Tuning a nanobody against a DUF5659 domain

The target is a DUF5659 domain-containing protein from Candidatus Roizmanbacteria, and the sequence shown may be only one domain of it. Its binding site combines helical surfaces with a short loop and the strand that follows. The binder is a 123-residue nanobody that approaches with its CDR1 and CDR3 loops. All structures and binding verdicts here come from computation rather than experiment.

Target sequence: MENTYRTKDLASAAMLIVKGHPMLQMEREAEICFFIFSSEQECERLSDQFFFGEVLVNARDYYEAMNRLKNKIFSYISYGKSHENTHIKQ

Starting nanobody: QVQLQESGGGLVQAGGSLRLSCTASGRTYLLFSMGWFRQAPGKEREFVATVSLGSGSTDYADSVKGRFTISRDNAKNTVYLQMNSLKPEDTAVYYCAASIMVYVREEEDFDYWGQGTQVTVSS

Structure prediction before any mutation:
Amino acid sequence: MENTYRTKDLASAAMLIVKGHPMLQMEREAEICFFIFSSEQECERLSDQFFFGEVLVNARDYYEAMNRLKNKIFSYISYGKSHENTHIKQ
Amino acid sequence: QVQLQESGGGLVQAGGSLRLSCTASGRTYLLFSMGWFRQAPGKEREFVATVSLGSGSTDYADSVKGRFTISRDNAKNTVYLQMNSLKPEDTAVYYCAASIMVYVREEEDFDYWGQGTQVTVSS
């Protein structure tokens, strides 16, 4: 039974990082990058709260997390760090 | 912003020991892994060791297993690399690195990098 939380929403992923949920990995399906976190139920709850504007985060921390995720997305799309793109990463 | 500062490098005889330190400052609560890479002259930068800041789980390159130990002190935002039984081939610039991810060992998975500290092992 896998308890991971999977989201394509960059804003939610950045919020989860600031709230102390480390990202386990990224996955690419076609043109979409997904962010994978542990603690499925807690991450889902926080993401729901975030959607309704009920989560407070330090703005500067959120900005930094967003920038780090954007850089990882760019690298992932450019070089392919998924099961389908094995020629440059393992 | 996160800044990483290495210290502890220097010259040591083969068979000797050194301890490197790396202190993180800035928005350190975004960091979930820290580790070390090294680059010898004329070679590509290579993975040495990593530690998960939450669980304390460690990983090492085969070339240093049994000789090097990575550890963390979360209260000081510092990781250490204890290097024992040093060999001339350990001579390199050692770079501290940190990531917003856990269980990483590939260079591109690390988000922040230090300036590097020179380790020279004489024969």

Residues are numbered sequentially along each chain, not by an antibody scheme. Each trial is made on, and compared with, the best design so far, called the working design.

Trial 1. In CDR3, Asp111 rests against target Arg68 and forms a salt bridge with target Lys72. What does Asp111Ser do? Prediction: the swap is very harmful and is discarded. The model cannot place the variant reliably. Serine is polar but uncharged, so it probably cannot replace an acid beside these basic residues.

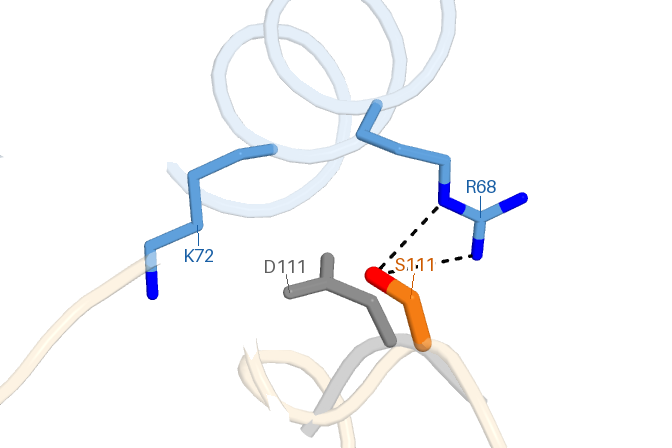
Asp111Ser near target Arg68 and Lys72, with the old side chain gray, the new one orange and target residues blue. Only one of the repeated predictions is pictured each time, with dashes for its possible hydrogen bonds; the description keeps to bonds found in a majority of the models.

Trial 2. Asp109, also in CDR3, shares a backbone hydrogen bond with target Lys72. How does Asp109Arg fare? Prediction: harmful, so aspartate stays. No dependable binding geometry emerges, but a positive charge beside Lys72 could plausibly cause repulsion.

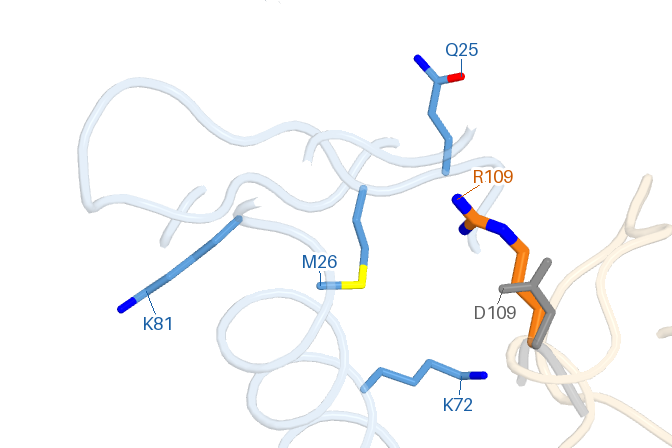
Asp109Arg with target Gln25, Met26, Lys72 and Lys81.

Trial 3. CDR3's Ile100 lies against target Arg68, Leu69 and Lys72, while Asp109 has its backbone bond to Lys72. What if Ile100Val and Asp109Glu come together? Prediction: the pair is harmful and is dropped, and its placement is uncertain. Valine may fill the space less well, or the longer acid may fit poorly; the trial cannot separate them.

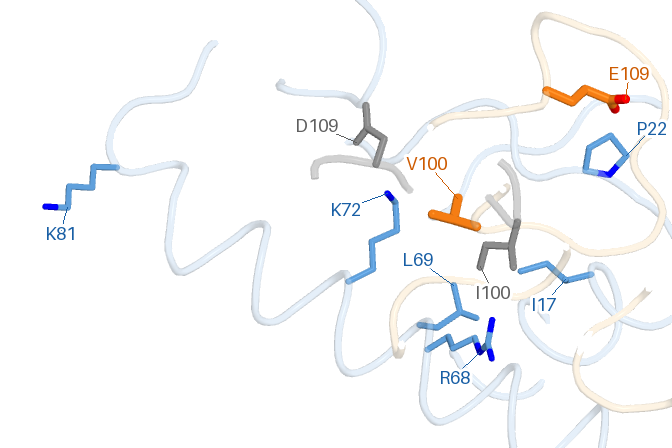
Ile100Val and Asp109Glu with target Ile17, Pro22, Arg68, Leu69, Lys72 and Lys81.

Trial 4. Tyr112 in CDR3 hydrogen-bonds to target Glu64 and leans on both it and Arg68. What follows from Tyr112Gln? Prediction: the swap is harmless but brings no gain, so tyrosine remains. Glutamine only grazes Arg68, and binder Ile100 and Met101 lose touch with Lys72. However, binder Asp109 gains a salt bridge to Lys72 and Glu108 a backbone bond to it, which may compensate.

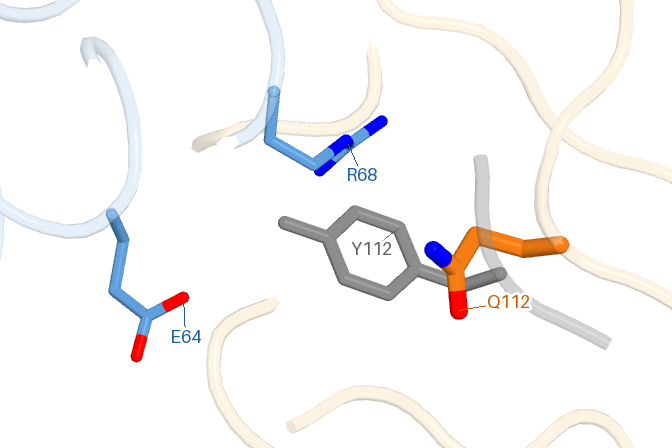
Tyr112Gln with target Glu64 and Arg68.

Trial 5. Met101 in CDR3 nestles against target Met23, Gln25 and Lys72. How does Met101Phe compare? Prediction: this one is harmful and is set aside. The model finds no trustworthy arrangement, so the cause is open, though a rigid ring may not fit where flexible methionine does.

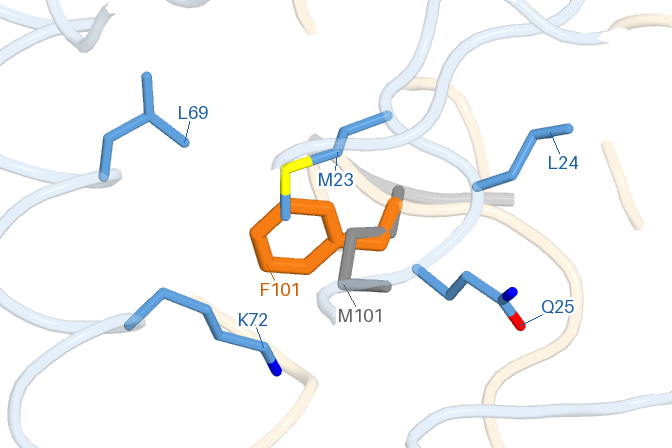
Met101Phe with target Met23, Leu24, Gln25, Leu69 and Lys72.

Trial 6. Binder Asp111 still touches target Arg68 and pairs with Lys72. What about Asp111Val? Prediction: severely harmful, with no reliable placement, and aspartate is retained. A polar and a hydrophobic replacement have now both fared badly, suggesting that the negative charge matters.

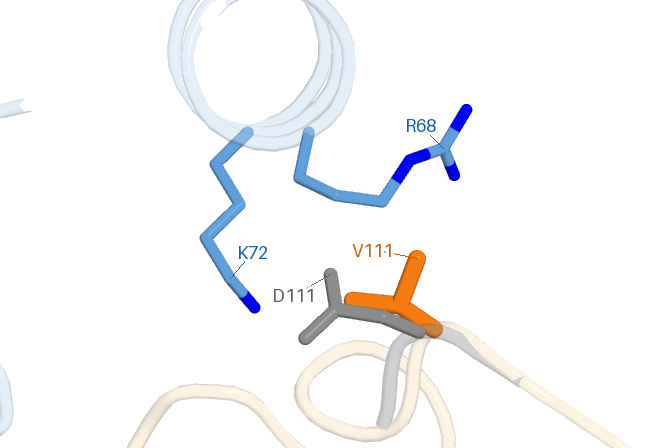
Asp111Val, laid onto the earlier design's pose, with target Arg68 and Lys72.

Trial 7. In CDR1, Arg27 touches target Arg60 and Asp61, forming a salt bridge with the aspartate while sitting near the arginine's like charge. What does Arg27Tyr bring? Prediction: a harmless swap that leaves the working design unchanged. Tyrosine settles against target Glu64 and makes a backbone hydrogen bond with Arg68. Losing both an attraction and a repulsion may roughly even out.

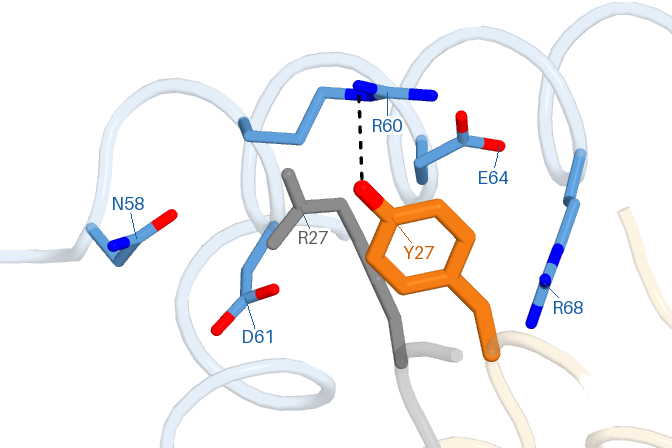
Arg27Tyr with target Asn58, Arg60, Asp61, Glu64 and Arg68.

Trial 8. Binder Arg27 remains beside target Arg60 and Asp61. How does Arg27Gln turn out? Prediction: the swap is very helpful and enters the working design. Glutamine hydrogen-bonds to Asp61 and the backbone of Arg60, and touches Glu64, which also gains a backbone bond with binder Gln1. Tyrosine removed the charge too, so the advantage probably involves glutamine's slimmer, polar shape.

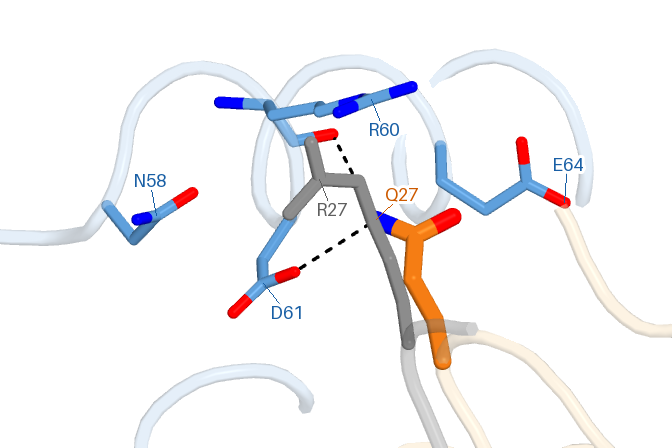
Arg27Gln with target Asn58, Arg60, Asp61 and Glu64.

Trial 9. Binder Met101 contacts target Met23, Gln25 and Lys72. What happens with Met101Leu? Prediction: it is harmful, and methionine stays. Leucine keeps the same neighbors, so local contacts do not explain the result. In CDR1, Gln27 loses its bond to target Arg60, and Leu30 leaves target Val18 and Glu64. Like phenylalanine, leucine is less pliable than methionine and may shift the binder.

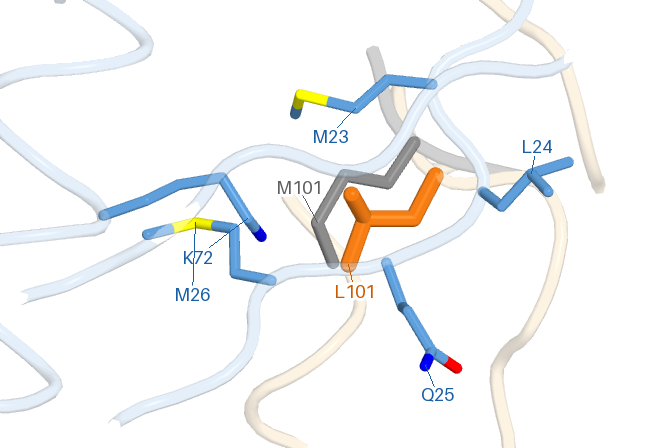
Met101Leu with target Met23, Leu24, Gln25, Met26 and Lys72.

Trial 10. Binder Ile100 now sits among target Met23, Arg68, Leu69 and Lys72. What is the effect of Ile100Leu? Prediction: harmful, so the swap is not kept. Leucine touches Ile17 and Arg68 and bonds backbone to backbone with Met23, but leaves Leu69 and Lys72. Binder Tyr103 also loses its backbone pairing with target Leu24. Moving the side chain's branch seems to disturb how CDR3 meets the strand.

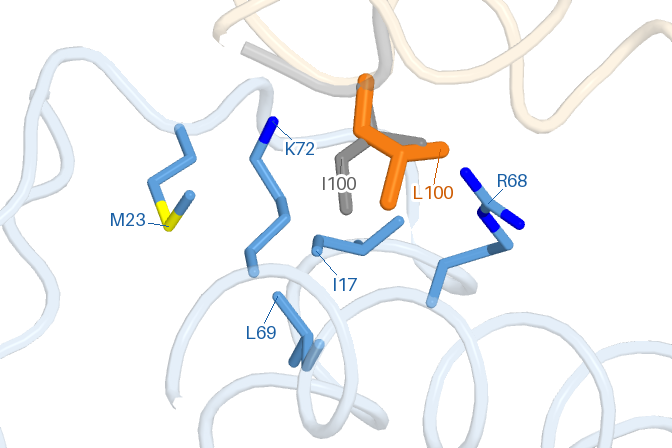
Ile100Leu with target Ile17, Met23, Arg68, Leu69 and Lys72.

Trial 11. CDR1's Tyr29 touches and hydrogen-bonds to target Asp61, while CDR3's Glu108 only brushes target Lys72 and Ser75. What do Tyr29Phe and Glu108Val do together? Prediction: the pair is helpful, and both carry forward. Phe29 rests on Val18 and Asp61. Val108 lies against Ser75, Tyr76 and Tyr79, with a backbone bond to Lys72. Added hydrophobic contact may outweigh the lost hydrogen bonds, including those of binder Gln27, but neither swap can be credited alone.

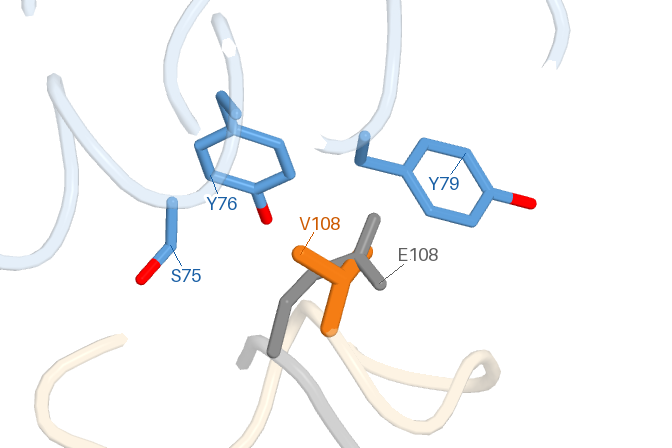
Glu108Val with target Ser75, Tyr76 and Tyr79.

Trial 12. Phe32 in CDR1 covers the target loop at Gly20, His21 and Pro22. Where does Phe32Gly lead? Prediction: the swap is helpful and joins the working design. Glycine just skims Pro22, and binder Val108 loses contact with target Ser75. The contacts do not explain the gain; less crowding or a freer backbone might.

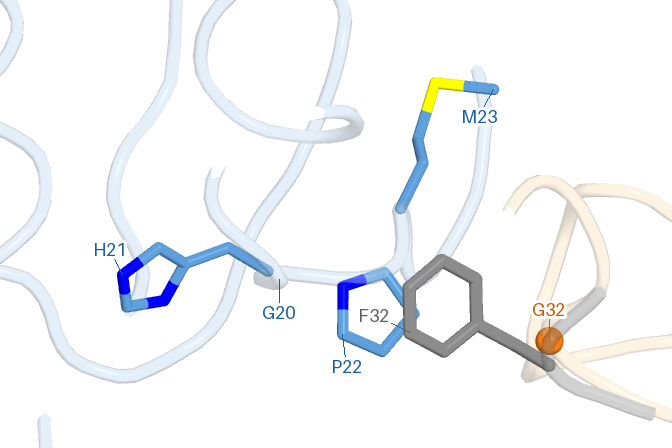
Phe32Gly with target Gly20, His21, Pro22 and Met23.

Trial 13. In CDR3, Glu107 has no lasting target contact, while Val108 meets target Tyr76 and Tyr79 and bonds to Lys72. How do Glu107Leu and Val108Ile fare? Prediction: together they are harmless, but neither is adopted. Leu107 stays unengaged, and Ile108 keeps valine's contacts while adding Ser75, apparently too little to matter.

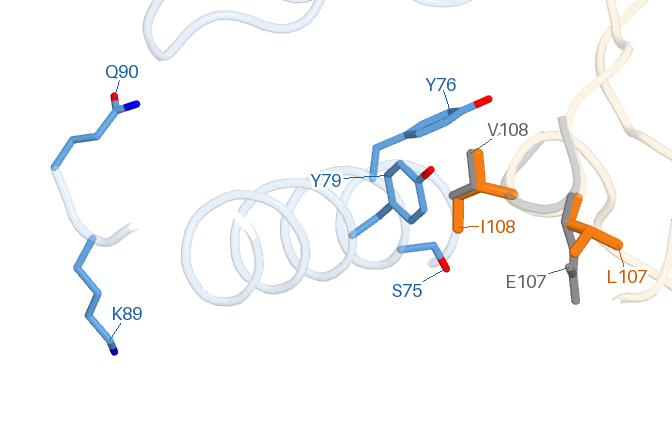
Glu107Leu and Val108Ile with target Ser75, Tyr76, Tyr79, Lys89 and Gln90.

Trial 14. Binder Gln27 now rests on target Glu64, and Val108 on Tyr76 and Tyr79. What comes of Gln27Tyr with Val108Ile? Prediction: the combination is very harmful and is rejected. Ile108 sits as in the previous trial, whereas Tyr27 hardly reaches target Arg68. Binder Thr28 takes over at Glu64, Leu30 leaves target Ala65, and Ile100 loses Met23 and Lys72. These shifts suggest that the ring unsettles CDR1, with effects reaching CDR3.

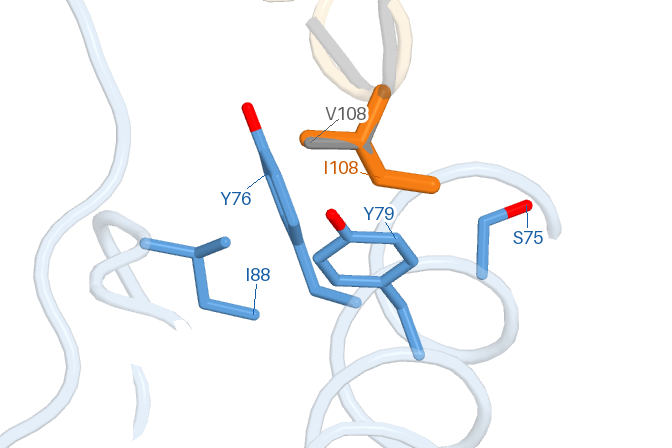
Val108Ile with target Ser75, Tyr76, Tyr79 and Ile88.

Trial 15. Binder Val108 touches target Tyr76 and Tyr79 and has its backbone bond to Lys72. What does Val108Ile do alone? Prediction: it is harmless, and valine stays. Isoleucine makes the same contacts, so either branched side chain seems to suit this patch. That points to Gln27Tyr as the source of the previous loss, consistent with glutamine outperforming tyrosine earlier.

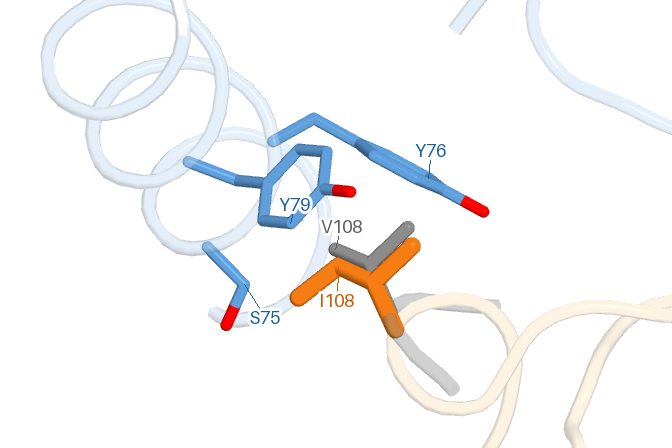
Val108Ile with target Ser75, Tyr76 and Tyr79.

Trial 16. Met34 in CDR1 makes no persistent contact with the target. What does Met34Val change? Prediction: the swap is harmless and is not taken up. Valine is equally uninvolved, which probably explains the lack of effect.

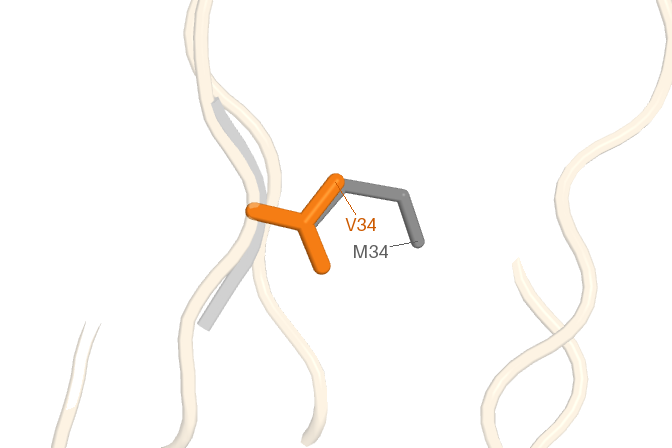
Met34Val, with no target residue close enough to be drawn.

The best design overall is the one from trial 12, carrying Arg27Gln, Tyr29Phe, Phe32Gly and Glu108Val. It is predicted to bind far better than the starting nanobody, and its interface is modelled with confidence.

Final nanobody: QVQLQESGGGLVQAGGSLRLSCTASGQTFLLGSMGWFRQAPGKEREFVATVSLGSGSTDYADSVKGRFTISRDNAKNTVYLQMNSLKPEDTAVYYCAASIMVYVREEVDFDYWGQGTQVTVSS

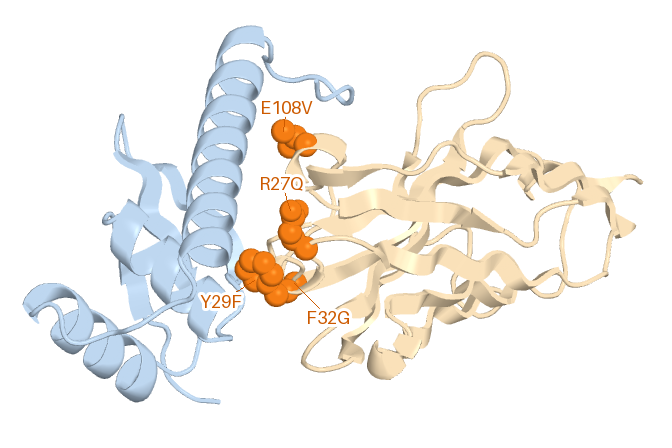
The whole final complex, with the target pale blue, the binder pale orange and the side chains that differ from the start as orange spheres.

What does this target want? In CDR3, the predictions favor aspartate at 111, salt-bridged to target Arg68 and Lys72, and aspartate over arginine at nearby 109. They favor Ile100 and flexible Met101 against target Met23 and its surroundings. Binder Val102 and Tyr103, never varied, pair their backbones with target Met23 and Leu24. Valine or isoleucine suits position 108, against target Tyr76 and Tyr79.

In CDR1, the predictions favor neutral, polar glutamine at 27 and glycine over phenylalanine at 32. Phe29 fits against target Val18, though its benefit is seen only together with Val108. The swaps tried at 34, 107 and 112 matter little. The predictions argue against removing the charge at 111, placing arginine at 109, putting leucine at 100 or 101 or phenylalanine at 101, and trading Gln27 for tyrosine.